# Redesigning a nanobody against an actinomycete polyketide cyclase

A lone lysine stood out at the site on the target, a polyketide cyclase from Actinomycetes. It shared the site with two glutamates and many hydrophobic side chains from helices, strands and loops.

Target sequence: MTWYPLDPADDAFLRTAPAITTKVIEVPVPVETLWQALAADDAVVSWGPGATKVRWQGERPYGVGTIREVTVGGAVTVREKFYRWDENERMTFAVTESTKPGIRRFAEDYVVESTPTGSKLTWTVAVEVAKFAGPSAVIVKQGLSLAVGSMINGLKKKLEAR

Starting nanobody (VHH) sequence: QVQLVETGGGLVQPGGSLRLSCTASGFTISDYGMHWVRQAPGKGLEWLSGIMGKTDVTFYADSVKGRFTISRDNAKNTLYLQMNSLQPDDTAVYFCAKSSGFFLGFVPDYWGQGTQVTVSS

Co-folded model of the target and the binder:
């Protein structure tokens, strides 16, 4: 299995990437319950359409430096390295490696907040494709919006079905 | 060599239907996310619909949800877009796209030449 490194990504990339999408949901659960769904051993797979495998490297507690491997469609595996982990408030990662070439930089940011009726997730996904890997950032941005929208709705339905 | 060929476009009256086809070669269509994208005259690209590789999970843009249906025939290595209740603002060149496999299969890496759909009375 070949791993292709990605370039480093940081908070500036989350604001300036060629393709960025931000989605917001509110759910009728405490912030701790929302956080637990995001940080679960089976996170992403348990609520996100199309994710087929997740593996956290190392043991709990998770935090800065933790690597999570996620497989999509049984075809592409990425290594997500967390560079921010503020329990019950915010987690942020950059993808450091992938089993397929074509992505230059890739990062995600999850902000959770308490609300009067429960909690709110703000999820930002930022991607830059390699120059030789395919179509324009416009198409990538539209596709990311659909993908992230589908996944955040899966999380919302899971948390509302209590 | 990866190749995608769209067919089935044409002139149709408002309220009419068309089915677009995208025949793939050089890869197995069921292994990858596949998508439909369109470009109306003088406008940017609009992502319409996708179907995930190895599953039948589908996605639709709000502008076409309920009117368009994506599907595929793995035996023919062909992707389809059934378009119903067509209106003049659906006039565009329609493209089929293959994903690179990144991020739920939403990062395209190949697309075809496109097929023209014109909705006019």
């Amino acid at each position: 299995m070949t791993w292709y490194p990605l370039d480093p990504a940081d908070d500036a990339f989350l604001r300036t990437a060629p393709a960025i999408t931000t989605k917001v949901i509110e759910v009728p659960v405490p912030v701790e319950t929302l956080w637990q769904a995001l940080a679960a051993d089976d996170a992403v797979v348990s609520w996100g359409p199309g994710a087929t495998k997740v593996r956290w490297q190392g043991e709990r507690p998770y935090g800065v430096g933790t690597i999570r491997e996620v497989t999509v469609g049984g075809a592409v595996t990425v290594r997500e390295k967390f560079y921010r982990w503020d329990e019950n408030e915010r987690m942020t990662f950059a993808v450091t490696e992938s089993t397929k070439p074509g992505i230059r930089r890739f990062a995600e940011d999850y902000v959770v907040e308490s609300t009067p009726t429960g909690s709110k997730l703000t999820w930002t996904v930022a991607v830059e494709v390699a120059k030789f890997a395919g179509p324009s950032a416009v198409i990538v941005k539209q596709g990311l919006s659909l993908a992230v929208g589908s996944m955040i709705n899966g999380l919302k339905k899971k948390l509302e079905a209590r | 060599q990866v190749q995608l060929v769209e067919t089935g476009g044409g002139l149709v009256q408002p309220g009419g239907s068309l089915r677009l086809s995208c025949t793939a070669s050089g890869f197995t269509i069921s292994d990858y996310g596949m998508h439909w994208v369109r470009q109306a005259p003088g406008k940017g690209l609009e992502w319409l619909s996708g179907i995930m590789g190895k599953t039948d999970v589908t996605f639709y843009a709000d502008s076409v949800k309920g009117r368009f249906t994506i599907s595929r025939d793995n035996a023919k290595n062909t992707l389809y877009l059934q378009m119903n209740s067509l209106q003049p603002d659906d006039t565009a060149v329609y493209f089929c796209a293959k994903s690179s496999g990144f991020f739920l299969g939403f990062v395209p890496d190949y697309w075809g030449q496109g097929t023209q759909v014109t909705v006019s009375s």

Every structure and binding effect described here was computed, not measured. Residues are numbered sequentially along each chain, not by an antibody scheme. The starting design, which had no reliable pose on the target, served as the first lead.

## 1. Asp109 to Trp

The first candidate changed Asp109 to Trp in the binder's CDR3, where no contacts could yet be assigned. It was predicted to bind about as well as the start. Its placement remained uncertain, and the change was dropped.

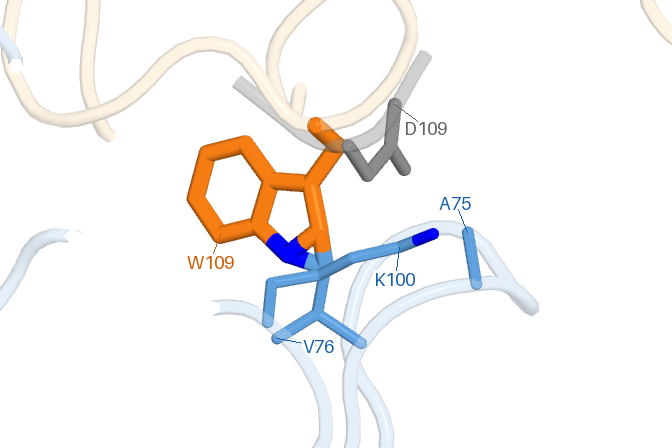
Asp109 to Trp near target Ala75, Val76 and Lys100, with the old binder laid onto the new pose (old side chain gray, new orange, target blue). Here and below, any dashes link polar atoms that lie close in one sampled model; some don't hold up in repeat predictions, and the text doesn't count them.

## 2. Gly53 to Leu and Phe103 to Tyr

Gly53 in CDR2 became Leu and Phe103 in CDR3 became Tyr, neither having had defined contacts. The candidate was superior by the score and became the current lead. A pose emerged, with Leu53 against target Ala75 and Val76, and Tyr103 against target Phe106 and Met151. Hydrophobic packing plausibly helped, although neither change was isolated.

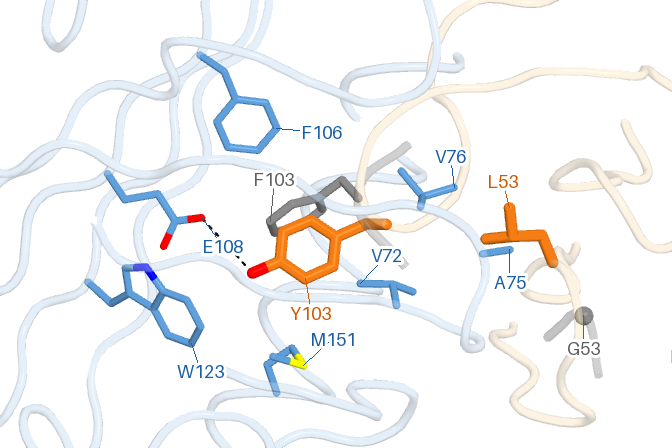
Gly53 to Leu and Phe103 to Tyr, with target Ala75, Val76, Phe106 and Met151.

## 3. Leu104 to Asn and Pro108 to Tyr

In CDR3, Leu104, which rested on target Ala147, became Asn, and Pro108, which grazed target Val140, became Tyr. Predicted binding was far worse. The pose became unreliable, perhaps because an amide suited the nonpolar surface poorly or because the loop needed its proline.

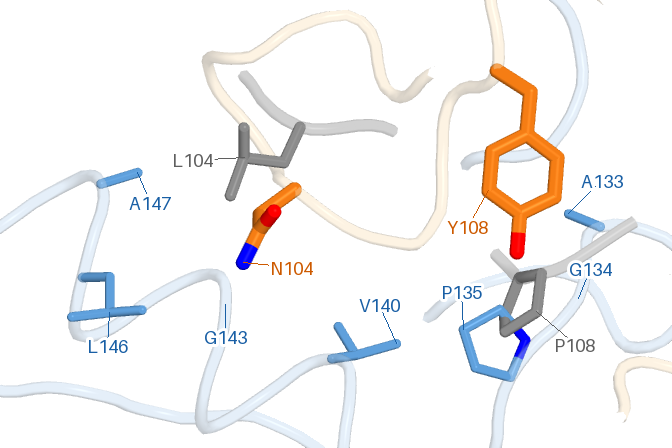
Leu104 to Asn and Pro108 to Tyr, with target Val140, Leu146 and Ala147.

## 4. Leu53 to Phe, Phe59 to Ile and Phe106 to Val

This candidate changed the binder's Leu53 to Phe, Phe59 to Ile and Phe106 to Val. On the target, the first had contacted Ala75 and Val76, the second Ala147 and Ser150, and the third Val127, Val140 and Leu144. It was inferior by the score and could not be placed with confidence. Shrinking two aromatic side chains may have cost packing, but the individual effects were unresolved.

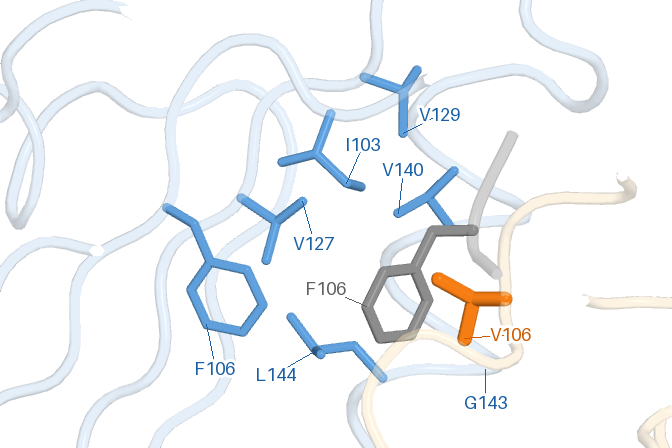
Binder Phe106 to Val, with target Val127, Val140 and Leu144.

## 5. Thr55 to Gly and Val107 to Ile

Thr55 in CDR2, lightly touching target Gly73, became Gly, while Val107 in CDR3, set against target Gly102 and Val129, became Ile. By the model, the candidate was less likely to bind. No dependable pose remained to show whether added flexibility or added bulk was responsible.

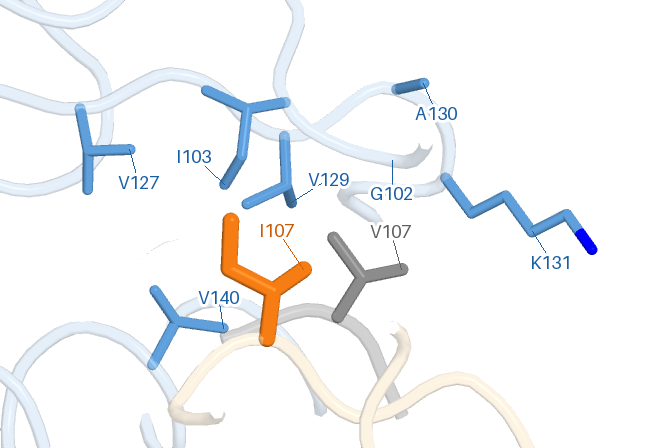
Val107 to Ile, laid onto the earlier pose, with target Gly102 and Val129.

## 6. Gly105 to Ile

Gly105 in CDR3, which had no consistent target contact, was changed to Ile. The candidate was predicted to bind far better and became the current lead. Ile105 lay against target Ile103, Phe106 and Val127, so its branched side chain probably filled a hydrophobic space that glycine had left empty. Elsewhere, binder Val107 gained target Val140, while binder Leu53 and Trp111 lost their packing against target Ala75 and Ile139, respectively.

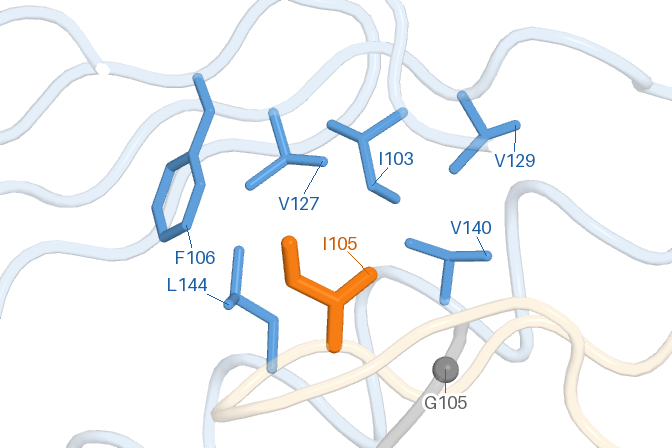
Gly105 to Ile among target Ile103, Phe106 and Val127, with the old binder laid onto the new pose.

## 7. Leu104 to Phe

Binder Leu104, then against target Ala147 and Met151, became Phe. The candidate was comparable by the score and was not kept. The ring additionally reached target Phe106, Val125, Leu144 and Val148, and the binder's own Phe106 gained target Ile139. However, binder Val107 and Pro108 lost their packing against target Val140 and Ile139, respectively, which may have offset the gains.

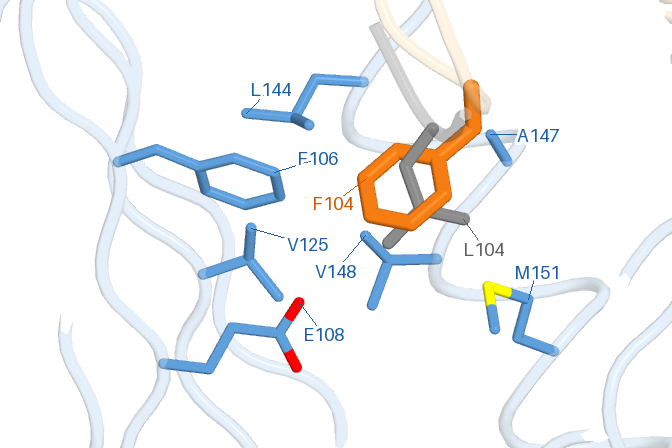
Leu104 to Phe, with target Phe106, Val125, Leu144, Ala147, Val148 and Met151.

## 8. Ser30 to Asn and Gly101 to Gln

Ser30 in CDR1, without a regular target partner, became Asn, and Gly101 in CDR3, which skimmed target Lys100 and Ile103, became Gln. The model rated this candidate more likely to bind, and both changes were carried forward. Asn30 formed no lasting contact, Gln101 only brushed target Val72 and Val76, and binder Leu53 and Val107 lost some packing. The contacts did not explain the gain.

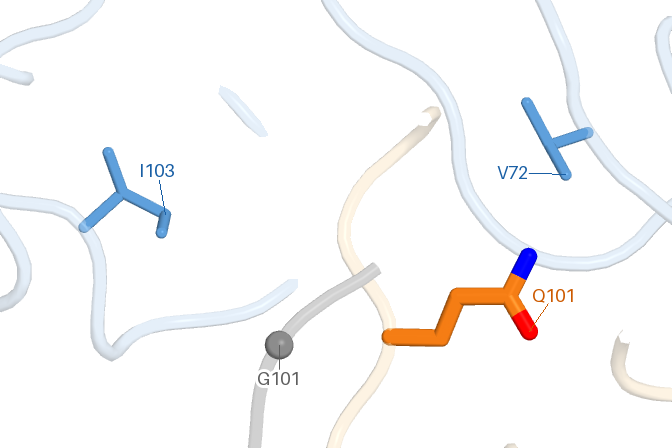
Gly101 to Gln, with target Val72 and Ile103.

## 9. Thr55 to His and Tyr103 to Arg

Binder Thr55, marginally touching target Gly50 and Gly73, became His, and Tyr103, nestled against target Val44, Val70, Val72 and Met151, became Arg. The candidate was far inferior by the score and had no settled pose. Placing a charge among nonpolar residues was a plausible cause, though His55 may have contributed.

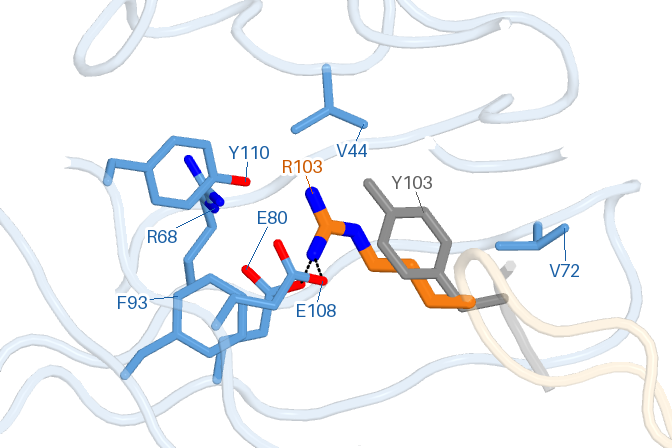
Tyr103 to Arg, with target Val44, Arg68, Val72, Glu80 and Glu108.

## 10. Pro108 to Leu

Binder Pro108, which lay against target Ile139, was changed to Leu. This candidate was predicted to bind far worse, and its placement became uncertain. Since leucine is also nonpolar, proline's constrained backbone probably mattered more than its hydrophobicity.

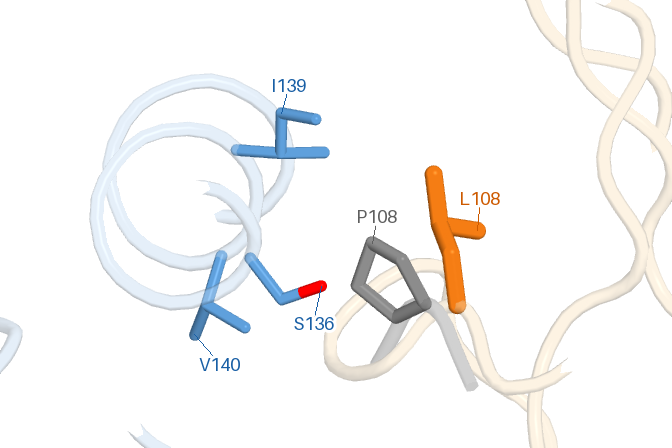
Pro108 to Leu, with target Ser136, Ile139 and Val140.

## 11. Tyr32 to Asn, Met52 to Ile and Leu53 to Ile

Tyr32 in CDR1, which lacked stable target contact, became Asn, and Met52 and Leu53 in CDR2 both became Ile. Met52 had rested on target Gly50 and Val72, while Leu53 had grazed target Val72, Gly73, Ala75 and Val76. The candidate was superior by the score and became the current lead.

Of the new residues, only Ile52 consistently touched the target, and lightly. Binder Thr55 and Val57 gained packing against target Gly73 and Gly50, respectively, and Gln101 gained a hydrogen bond to target Ser98, although some packing was lost elsewhere. The benefit may therefore have come indirectly, through repositioned loops.

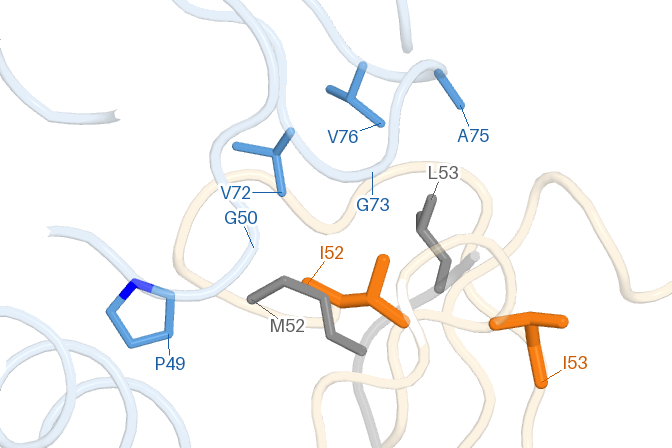
Met52 to Ile and Leu53 to Ile, with target Gly50, Val72, Gly73 and Ala75.

## 12. Ser100 to Glu, Gln101 to Tyr and Tyr103 to Arg

In CDR3, Ser100 became Glu, Gln101 became Tyr and Tyr103 became Arg. Ser100 had brushed target Val76 and Lys100, and Gln101 had hydrogen-bonded to target Ser98 and the Lys100 backbone. Tyr103 had sat among target Val70, Val72, Val78 and Phe106, hydrogen-bonding to Glu80 and Glu108.

By the model, binding was far less likely. Glu100 formed a salt bridge with target Lys100, as did Arg103 with both glutamates, but Arg103 also approached target Arg68, and Tyr101 lacked the glutamine's hydrogen bonds. Repulsion, lost bonds and the cost of burying charges may have outweighed the salt bridges.

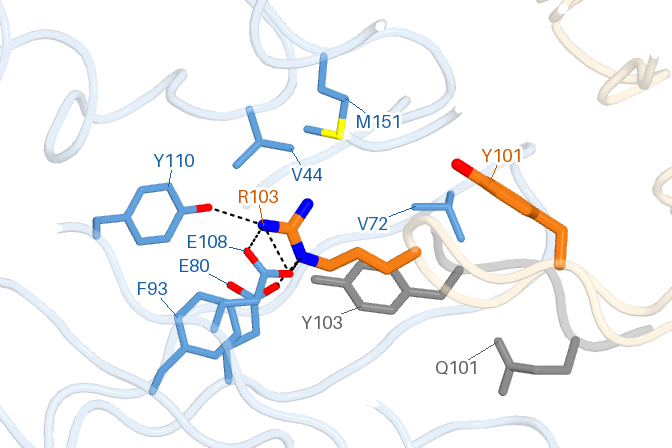
Gln101 to Tyr and Tyr103 to Arg, with target Val72, Glu80, Glu108 and Tyr110.

## 13. Phe59 to Leu, Ser100 to Ala and Tyr103 to Thr

Binder Phe59, against target Ala147 and Ser150, became Leu; Ser100, near target Val76 and Lys100, became Ala; and Tyr103, spanning the target's valines and glutamates, became Thr. Predicted binding was far worse. Thr103 contacted target Val72 and Val76 but neither glutamate, Leu59 kept only Ala147, and Ala100 stayed peripheral. Binder Leu104 and Ile105 also lost packing. Threonine was probably too short to replace tyrosine, though it was not tested alone.

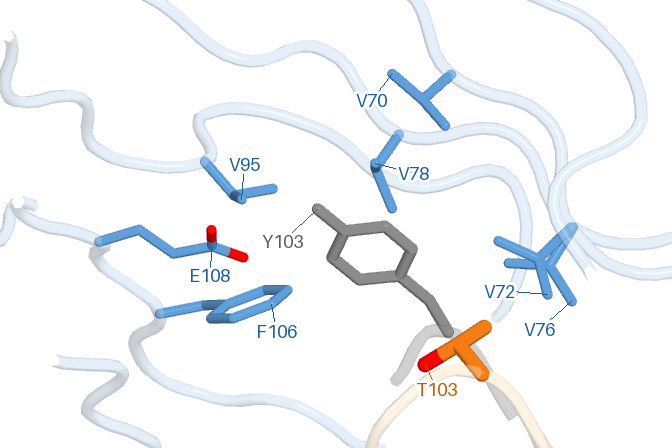
Tyr103 to Thr, with target Val72, Val76, Phe106 and Glu108.

## 14. Pro108 to Ser

Binder Pro108, now resting on target Ser136, was changed to Ser. The candidate was far inferior by the score and lacked a reliable pose. A small polar residue thus fared poorly, as leucine had, supporting a role for proline in shaping CDR3.

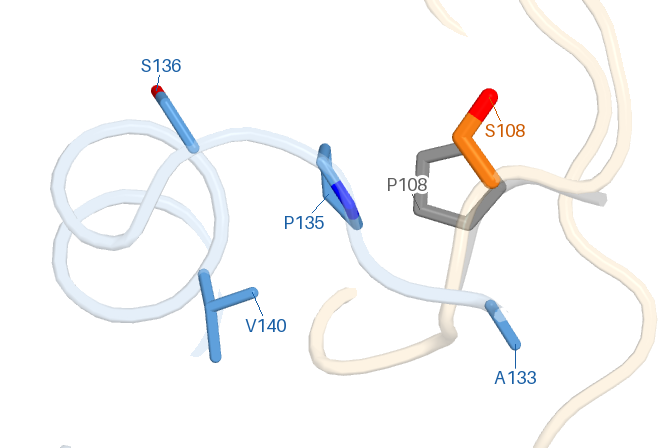
Pro108 to Ser, with target Ala133, Pro135, Ser136 and Val140.

## 15. Tyr103 to Gly, Ile105 to Pro and Pro108 to Val

This candidate changed the binder's Tyr103 to Gly, Ile105 to Pro and Pro108 to Val. Tyr103 had reached the target's valines and glutamates, Ile105 had contacted target Ile103, Val127, Val140 and Leu144, and Pro108 had met target Ser136. The model rated it far less likely to bind and could not place it confidently. Lost packing and an altered backbone were both plausible causes.

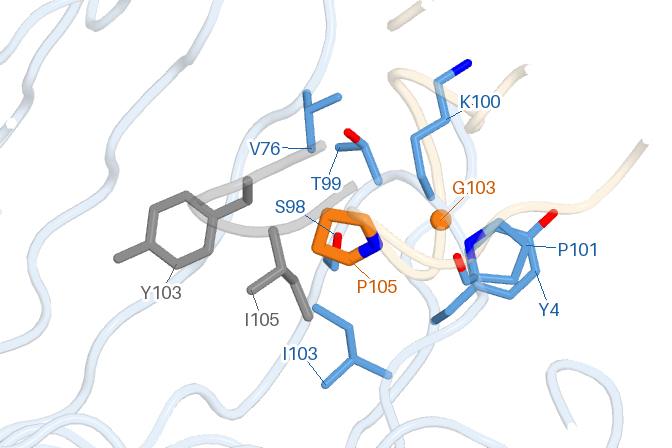
Tyr103 to Gly and Ile105 to Pro, laid onto the earlier pose, with target Val76, Ser98, Lys100 and Ile103.

## 16. Ile52 to His

Ile52 in CDR2, in light contact with target Gly50, Val72 and Gly73, became His. The candidate was predicted to bind far worse and had no dependable pose. Because Met and Ile had both been accommodated, the position seemed to prefer a nonpolar chain to a polar ring.

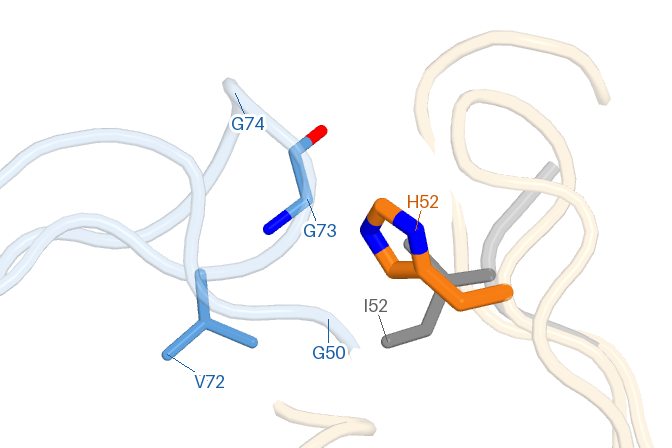
Ile52 to His, with target Gly50, Val72, Gly73 and Gly74.

## The resulting design and the target's preferences

Candidate 11 was the best overall, with a confidently modelled interface, and was predicted to bind far better than the start. It carried Asn30, Asn32, Ile52, Ile53, Gln101, Tyr103 and Ile105.

Final sequence: QVQLVETGGGLVQPGGSLRLSCTASGFTINDNGMHWVRQAPGKGLEWLSGIIIKTDVTFYADSVKGRFTISRDNAKNTLYLQMNSLQPDDTAVYFCAKSSQFYLIFVPDYWGQGTQVTVSS

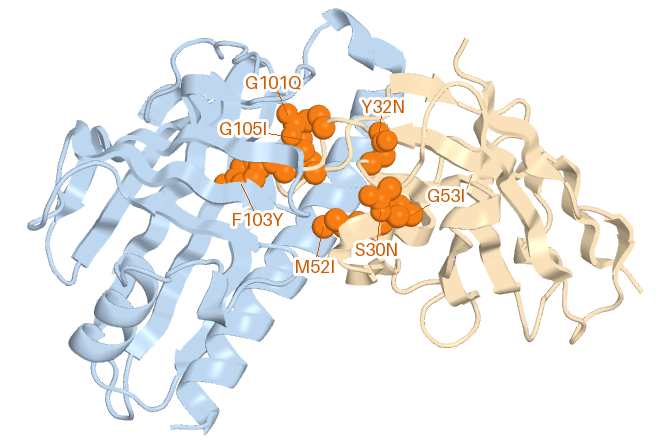
The final complex, with the target pale blue, the binder pale orange and side chains that differ from the start as orange spheres.

The predictions favored a largely hydrophobic CDR3 with a few neutral hydrogen-bonding groups. The clearest single gain came from a branched nonpolar side chain at binder position 105. Tyr103 offered a ring to the target's valines and a hydroxyl to its Glu80 and Glu108, while Gln101 bonded to target Ser98 and the Lys100 backbone. Binder Phe102, Leu104 and Val107 extended the packing. Around them, binder Lys54, Thr55 and Val57 covered the target's glycine-bearing loops, Phe59 met target Ala147 and Ser150, and framework Val37, Leu45, Trp47 and Trp111 surrounded target Ile139.

The predictions also favored keeping proline at binder position 108 and a nonpolar chain at 52, despite their modest contacts. They disfavored every candidate with arginine or a small residue at 103, though those changes always came with others. Neither extra bulk at 104 nor added salt bridges yielded a better predicted binder.